Designing a minibinder against an FAD-dependent oxidoreductase

One arginine stood out on this target, an FAD-dependent oxidoreductase from Actinomycetes. It sat in a loop leading into an exposed strand, where the starting 76-residue minibinder met it with both charged and nonpolar side chains. All structures and outcomes here were computed rather than measured, so the effects on binding are predictions that no experiment has tested.

Target sequence: MVATGARLPAPWTGLVSGVRGEVLRLRSDDPPRRTVRGWVGGEAVYLVPRGDGRVVLGATSEAHAAPPVLTGGGTLRLLAAARAVWPALDRAELVEGTARDRPATADGLPLVGPSGVPGVVLAAGHYRHGVLLAPLTARLVADHLETGHVDPAVDPRRTTQGAP

Starting binder: SSGRRLYAETVERNGRRYIRAWVDDPDDPVLDIEVSEDDIEFQIRGPLSPGERAELLRRLRELDPEAYEVLRGVLA

The binder's fourth strand paired through backbone hydrogen bonds with the target's strand, from Thr35 onward. Its second helix lay against the target's Arg33, Val36, Val85 and Trp86. Each step altered the current lead, initially the starting binder, and substitutions were carried forward only where stated.

Step 1. I40V and E41D shortened two residues in the binder's pairing strand: Ile40 had packed on the target's Arg34, and Glu41 had formed a salt bridge with its Arg37. The modelled interaction became far weaker. No reliable pose emerged, so neither substitution could be singled out.

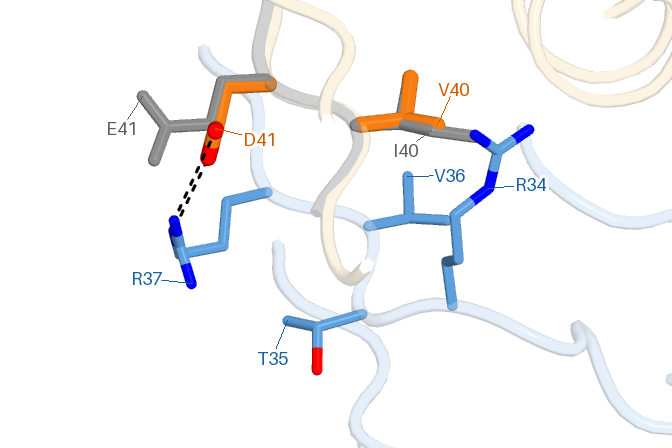
I40V and E41D near the target's Arg34 to Arg37, with old side chains gray, new ones orange and target residues blue. In every panel, a dashed line is a polar contact in that particular model; the text follows the consensus of the predictions, so the two can differ.

Step 2. D39R and E41R reversed two charges on that strand, at Asp39, which only grazed the target, and Glu41, the partner of target Arg37. Predicted binding hardly changed. The binder's Arg39 packed on target Thr35 but approached the like-charged Arg37, which Arg41 merely brushed. The lost salt bridge may have mattered little.

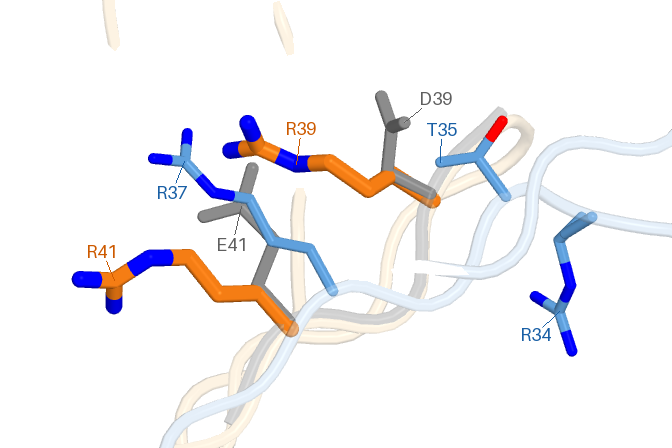
D39R and E41R beside the target's Arg34, Thr35 and Arg37.

Step 3. D64W replaced a binder loop aspartate that paired with target Arg34, while E69I replaced a helix glutamate resting on target Trp86. Together they were predicted to be harmful. Ile69 still touched Trp86, but Trp64 found no steady partner. Losing the charge pair was a plausible cause, though neither substitution was isolated.

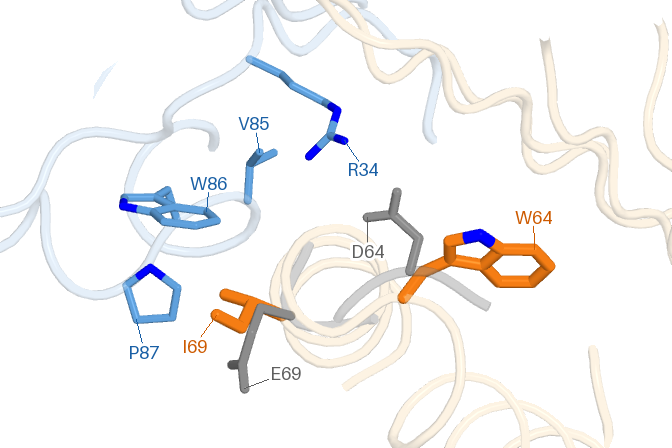
E69I and D64W with the target's Arg34, Val85 and Trp86.

Step 4. I40L moved the branch point of the binder side chain that lay against target Arg34. This variant was predicted to bind more weakly. Leu40 kept its backbone hydrogen bonds but packed on target Val36 instead, and the binder's Arg17 came near Arg34. Isoleucine's shape probably suited the nonpolar stem of Arg34 better.

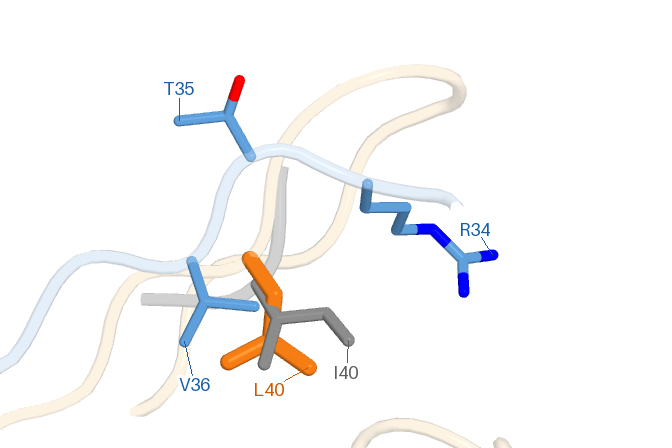
I40L next to the target's Arg34, Thr35 and Val36.

Step 5. I40A cut the same isoleucine, with its contact to target Arg34, down to a methyl group. The modelled interaction weakened. The backbone pairing survived, but binder Asp64 lost its salt bridge to Arg34, and binder Glu66 let go of target Arg33. Ile40 may therefore have helped position this target loop for other partners.

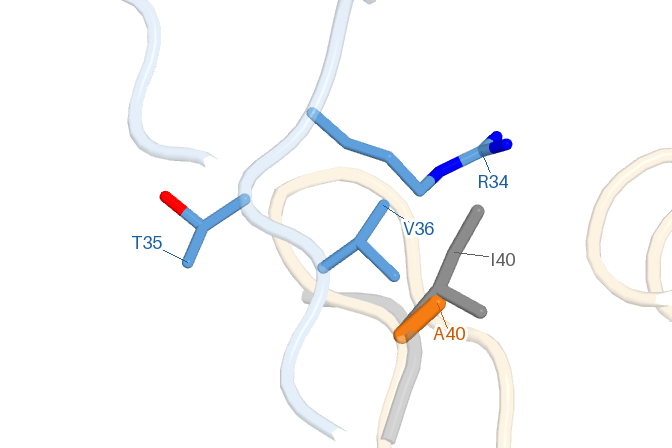
I40A with the target's Arg34, Thr35 and Val36.

Step 6. E41A removed the binder carboxylate that paired with target Arg37. The substitution was predicted to be harmless. Ala41 still packed on Arg37, and binder Phe42 gained a contact with target Val40. The salt bridge seemed dispensable, perhaps because exposed charges are already well satisfied by water.

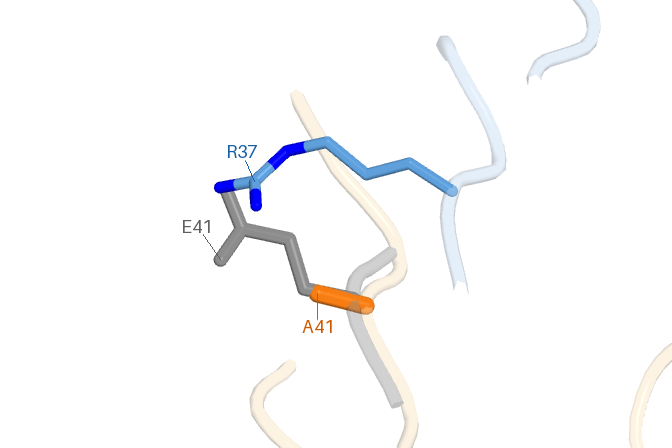
E41A beside the target's Arg37.

Step 7. E41D shortened the acid facing target Arg37, and E66W replaced a binder helix glutamate that had hydrogen-bonded to the target's Arg33 backbone, paired with Arg34 and touched Trp86. Weaker binding was predicted. Asp41 kept its salt bridge, and Trp66 spread across the target's loop, Val36 and Trp86, while binder Ile40 lost Arg34. The broader packing may not have repaid the lost polar bonds, although the two substitutions were not separated.

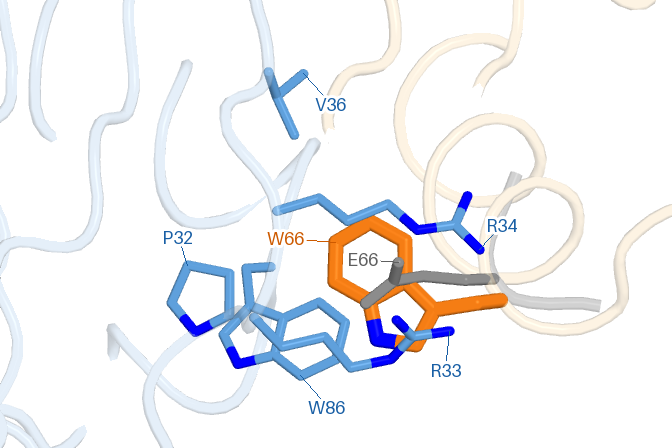
E66W with the target's Pro32 to Arg34, Val36 and Trp86, the old binder laid onto the new pose.

Step 8. F42A removed a binder ring lying across the target's Val36, Arg37 and Gly38, and D64V removed an acid paired with its Arg34. The pair was predicted to be very harmful. The model could not place the binder with confidence, and either loss might have been responsible.

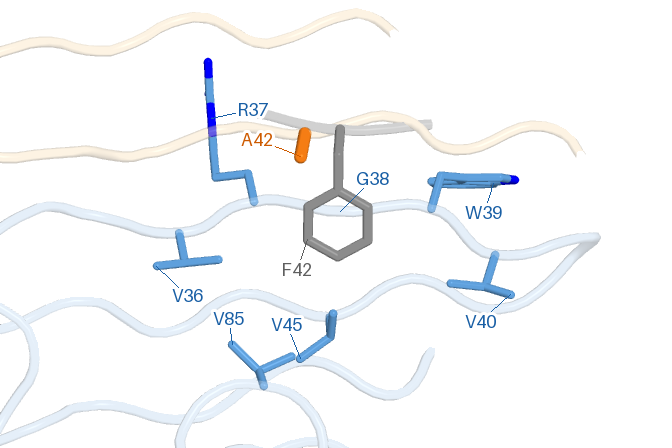
F42A near the target's Val36 to Val40, the variant laid onto the earlier design's pose.

Step 9. D64E lengthened the binder's loop acid, a partner of target Arg34, by one carbon. The modelled interaction grew much weaker. With no dependable pose, there were no contacts to explain why. Since the charge was unchanged, aspartate's shorter reach or its fit within the binder's loop may have been what counted.

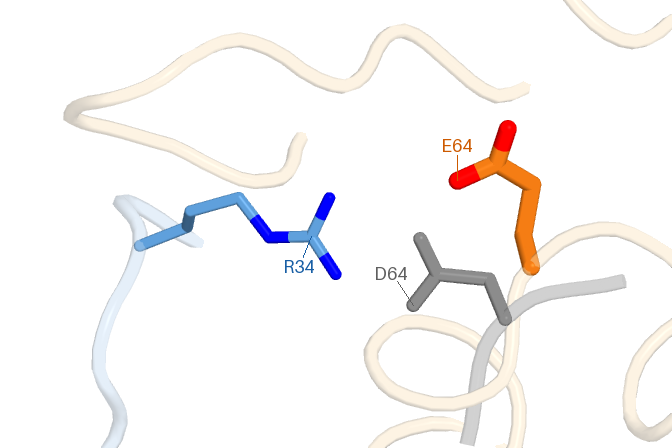
D64E by the target's Arg34, the variant laid onto the earlier design's pose.

Step 10. I40T put a small polar residue where the binder's isoleucine had packed on target Arg34. The design was predicted to bind more weakly. Thr40 kept the strand pairing and hydrogen-bonded to Arg34, but that bond apparently could not replace the nonpolar contact.

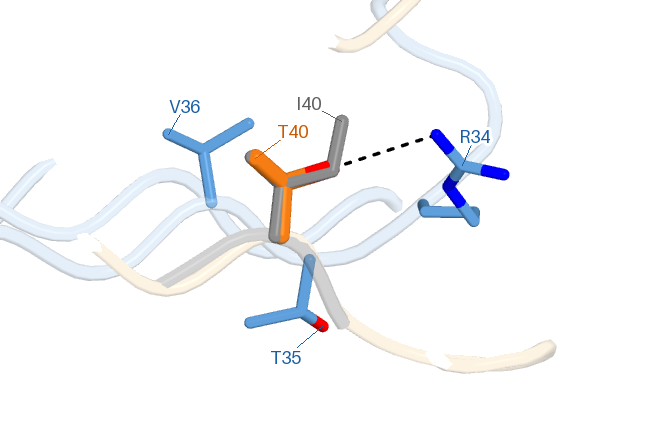
I40T against the target's Arg34, Thr35 and Val36.

Step 11. D39S and Q43R changed two binder strand residues: Asp39, which skimmed the target's Arg34, Thr35 and Arg37, and Gln43, which lay on its Trp39. The modelled interaction got stronger, and this design became the current lead. Ser39 packed on Thr35 and Arg43 on Trp39, while binder Glu41 lost its salt bridge. Serine may have fitted more snugly, and arginine often stacks well on tryptophan, but the credit could not be divided.

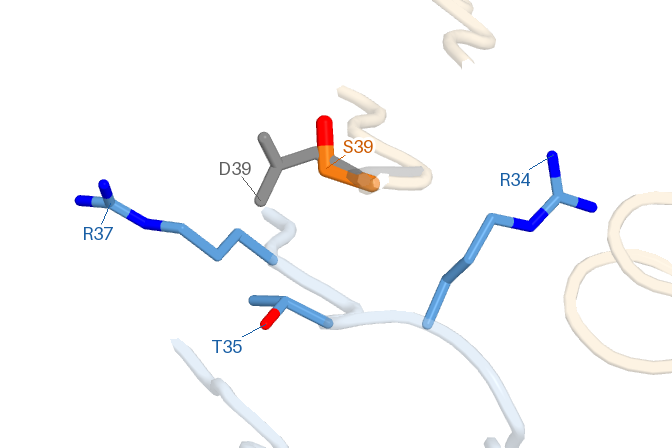
D39S with the target's Arg34, Thr35 and Arg37.

Step 12. I40A was tried on the new lead, whose Ile40 packed on both Arg34 and Val36 of the target. Predicted binding fell sharply. No convincing pose remained, which suggested that this design depended on the isoleucine at least as much as the starting binder had.

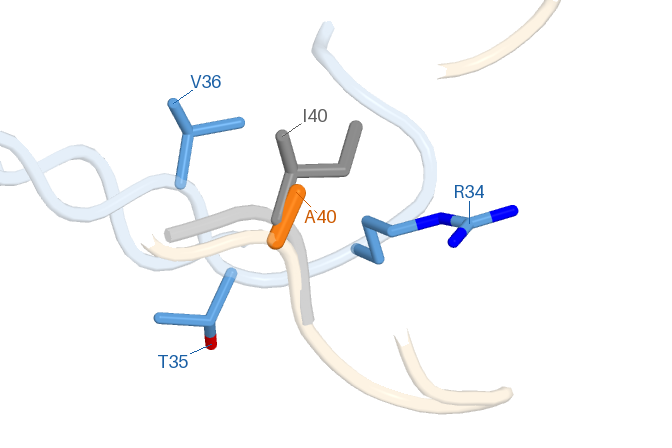
I40A beside the target's Arg34, Thr35 and Val36.

Step 13. E41R and E69I replaced two binder glutamates now at the fringe, one brushing target Arg37 and the other Val85 and Trp86. They were predicted to be harmless, with no gain. Arg41 stayed marginal, and Ile69 packed on Trp86. This tolerance hinted that D64W had been the costly substitution in step 3, albeit in a different lead.

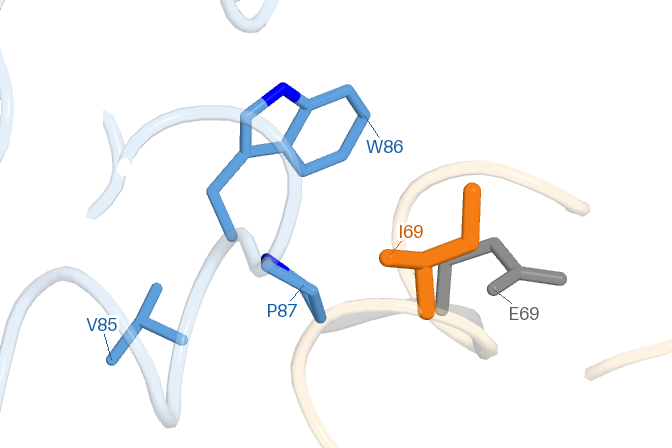
E69I near the target's Val85, Trp86 and Pro87.

Step 14. S39E put an acid in place of the binder serine that touched target Thr35. The modelled interaction stayed about as strong. Glu39 kept that contact and added a salt bridge to target Arg37. Once again, pairing with this arginine seemed to be worth little.

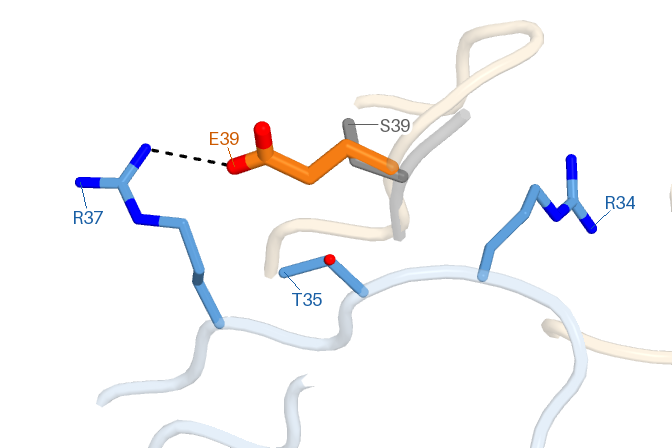
S39E with the target's Arg34, Thr35 and Arg37.

Step 15. F42M exchanged the binder ring lying on the target's Arg37 and Gly38 for a flexible chain. The substitution was predicted to be harmful. Met42 retained the backbone bonds but packed on target Val40 instead. Glycine has no side chain, so it leaves a stretch of backbone that a flat ring probably covered better.

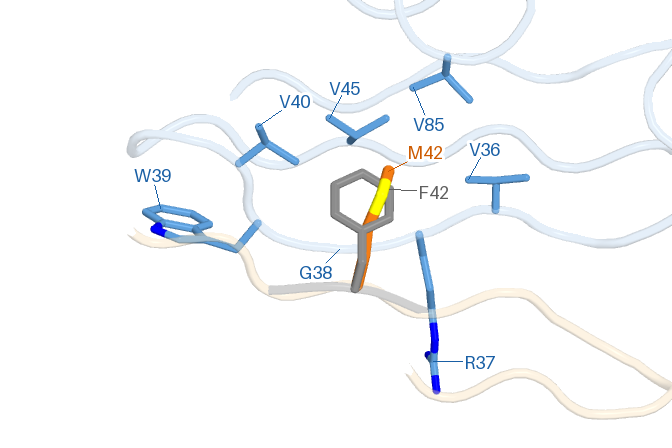
F42M near the target's Val36 to Val40.

Step 16. S39D restored aspartate where the binder's serine had touched target Thr35, and I40T replaced the isoleucine packed on target Arg34 and Val36. Much weaker binding was predicted. No trustworthy pose was found. Threonine had already been unfavorable alone, but the aspartate's share remained unknown.

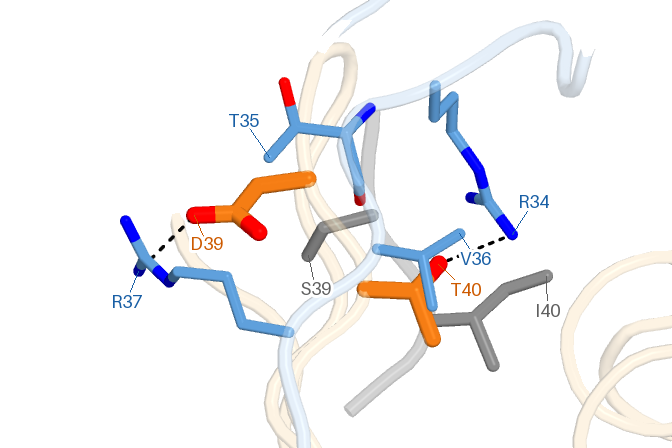
I40T and S39D along the target's Arg34 to Arg37.

Step 17. F42Y added a hydroxyl to the binder ring over the target's Arg37 and Gly38. This design was predicted to bind more tightly and became the current lead. Tyr42 kept those contacts and the backbone bonds, and also packed on target Val36. The ring may have seated better, though no new hydrogen bond explained the gain.

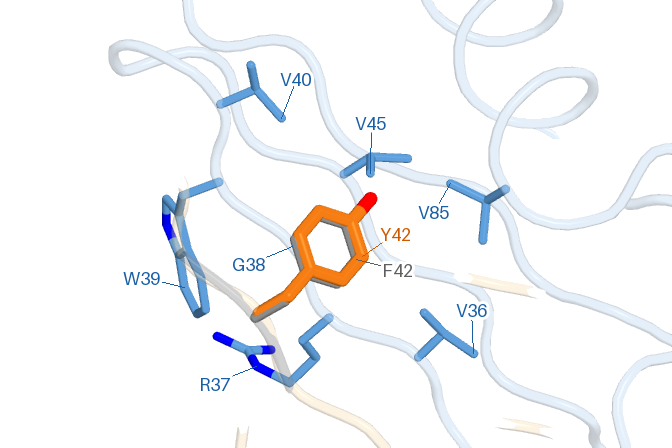
F42Y over the target's Val36 to Val40.

Step 18. E66Q neutralized the binder glutamate that engaged the target's Arg33, Arg34 and Trp86, and E69A trimmed one that only grazed Val85 and Trp86. The modelled interaction got weaker. Gln66 hydrogen-bonded to Arg34 and still touched Trp86, but the salt bridge and Arg33 contacts were gone, while Ala69 stayed peripheral. The lost charge at position 66 was a plausible cause, though never tested alone.

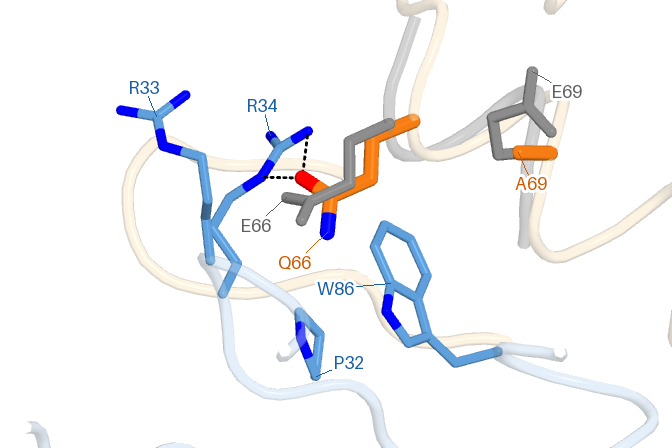
E66Q and E69A with the target's Pro32, Arg33, Arg34 and Trp86.

The best design overall came from step 17. It carried D39S, Q43R and F42Y, had a confidently modelled interface, and was predicted to bind far more tightly than the starting binder.

Final binder: SSGRRLYAETVERNGRRYIRAWVDDPDDPVLDIEVSEDSIEYRIRGPLSPGERAELLRRLRELDPEAYEVLRGVLA

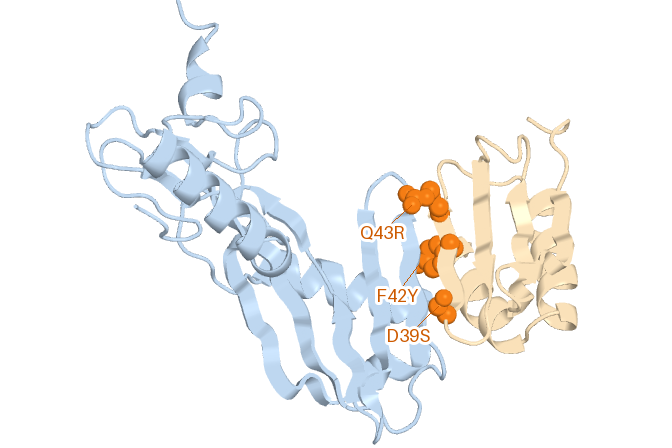
The final complex, with the target pale blue, the binder pale orange and side chains that differ from the start as orange spheres.

For this target, the predictions favored a binder strand paired with the target's Thr35 to Gly41, with isoleucine at binder position 40 against Arg34 and an aromatic ring, preferably tyrosine, at 42 over Gly38. They also favored keeping binder Asp64 and, less certainly, Glu66 as partners for Arg34. The binder's Ser39 and Arg43, facing target Thr35 and Trp39, were predicted to be helpful as a pair. Its Val70 and Val74 supplied nonpolar contact around target Val85 but were never varied.

Binder positions 41 and 69 appeared tolerant, and salt bridges to target Arg37 brought no predicted benefit. The substitutions to avoid, by these predictions, were leucine or smaller residues at binder position 40, loss of the ring at 42, and replacement of Asp64, even by glutamate.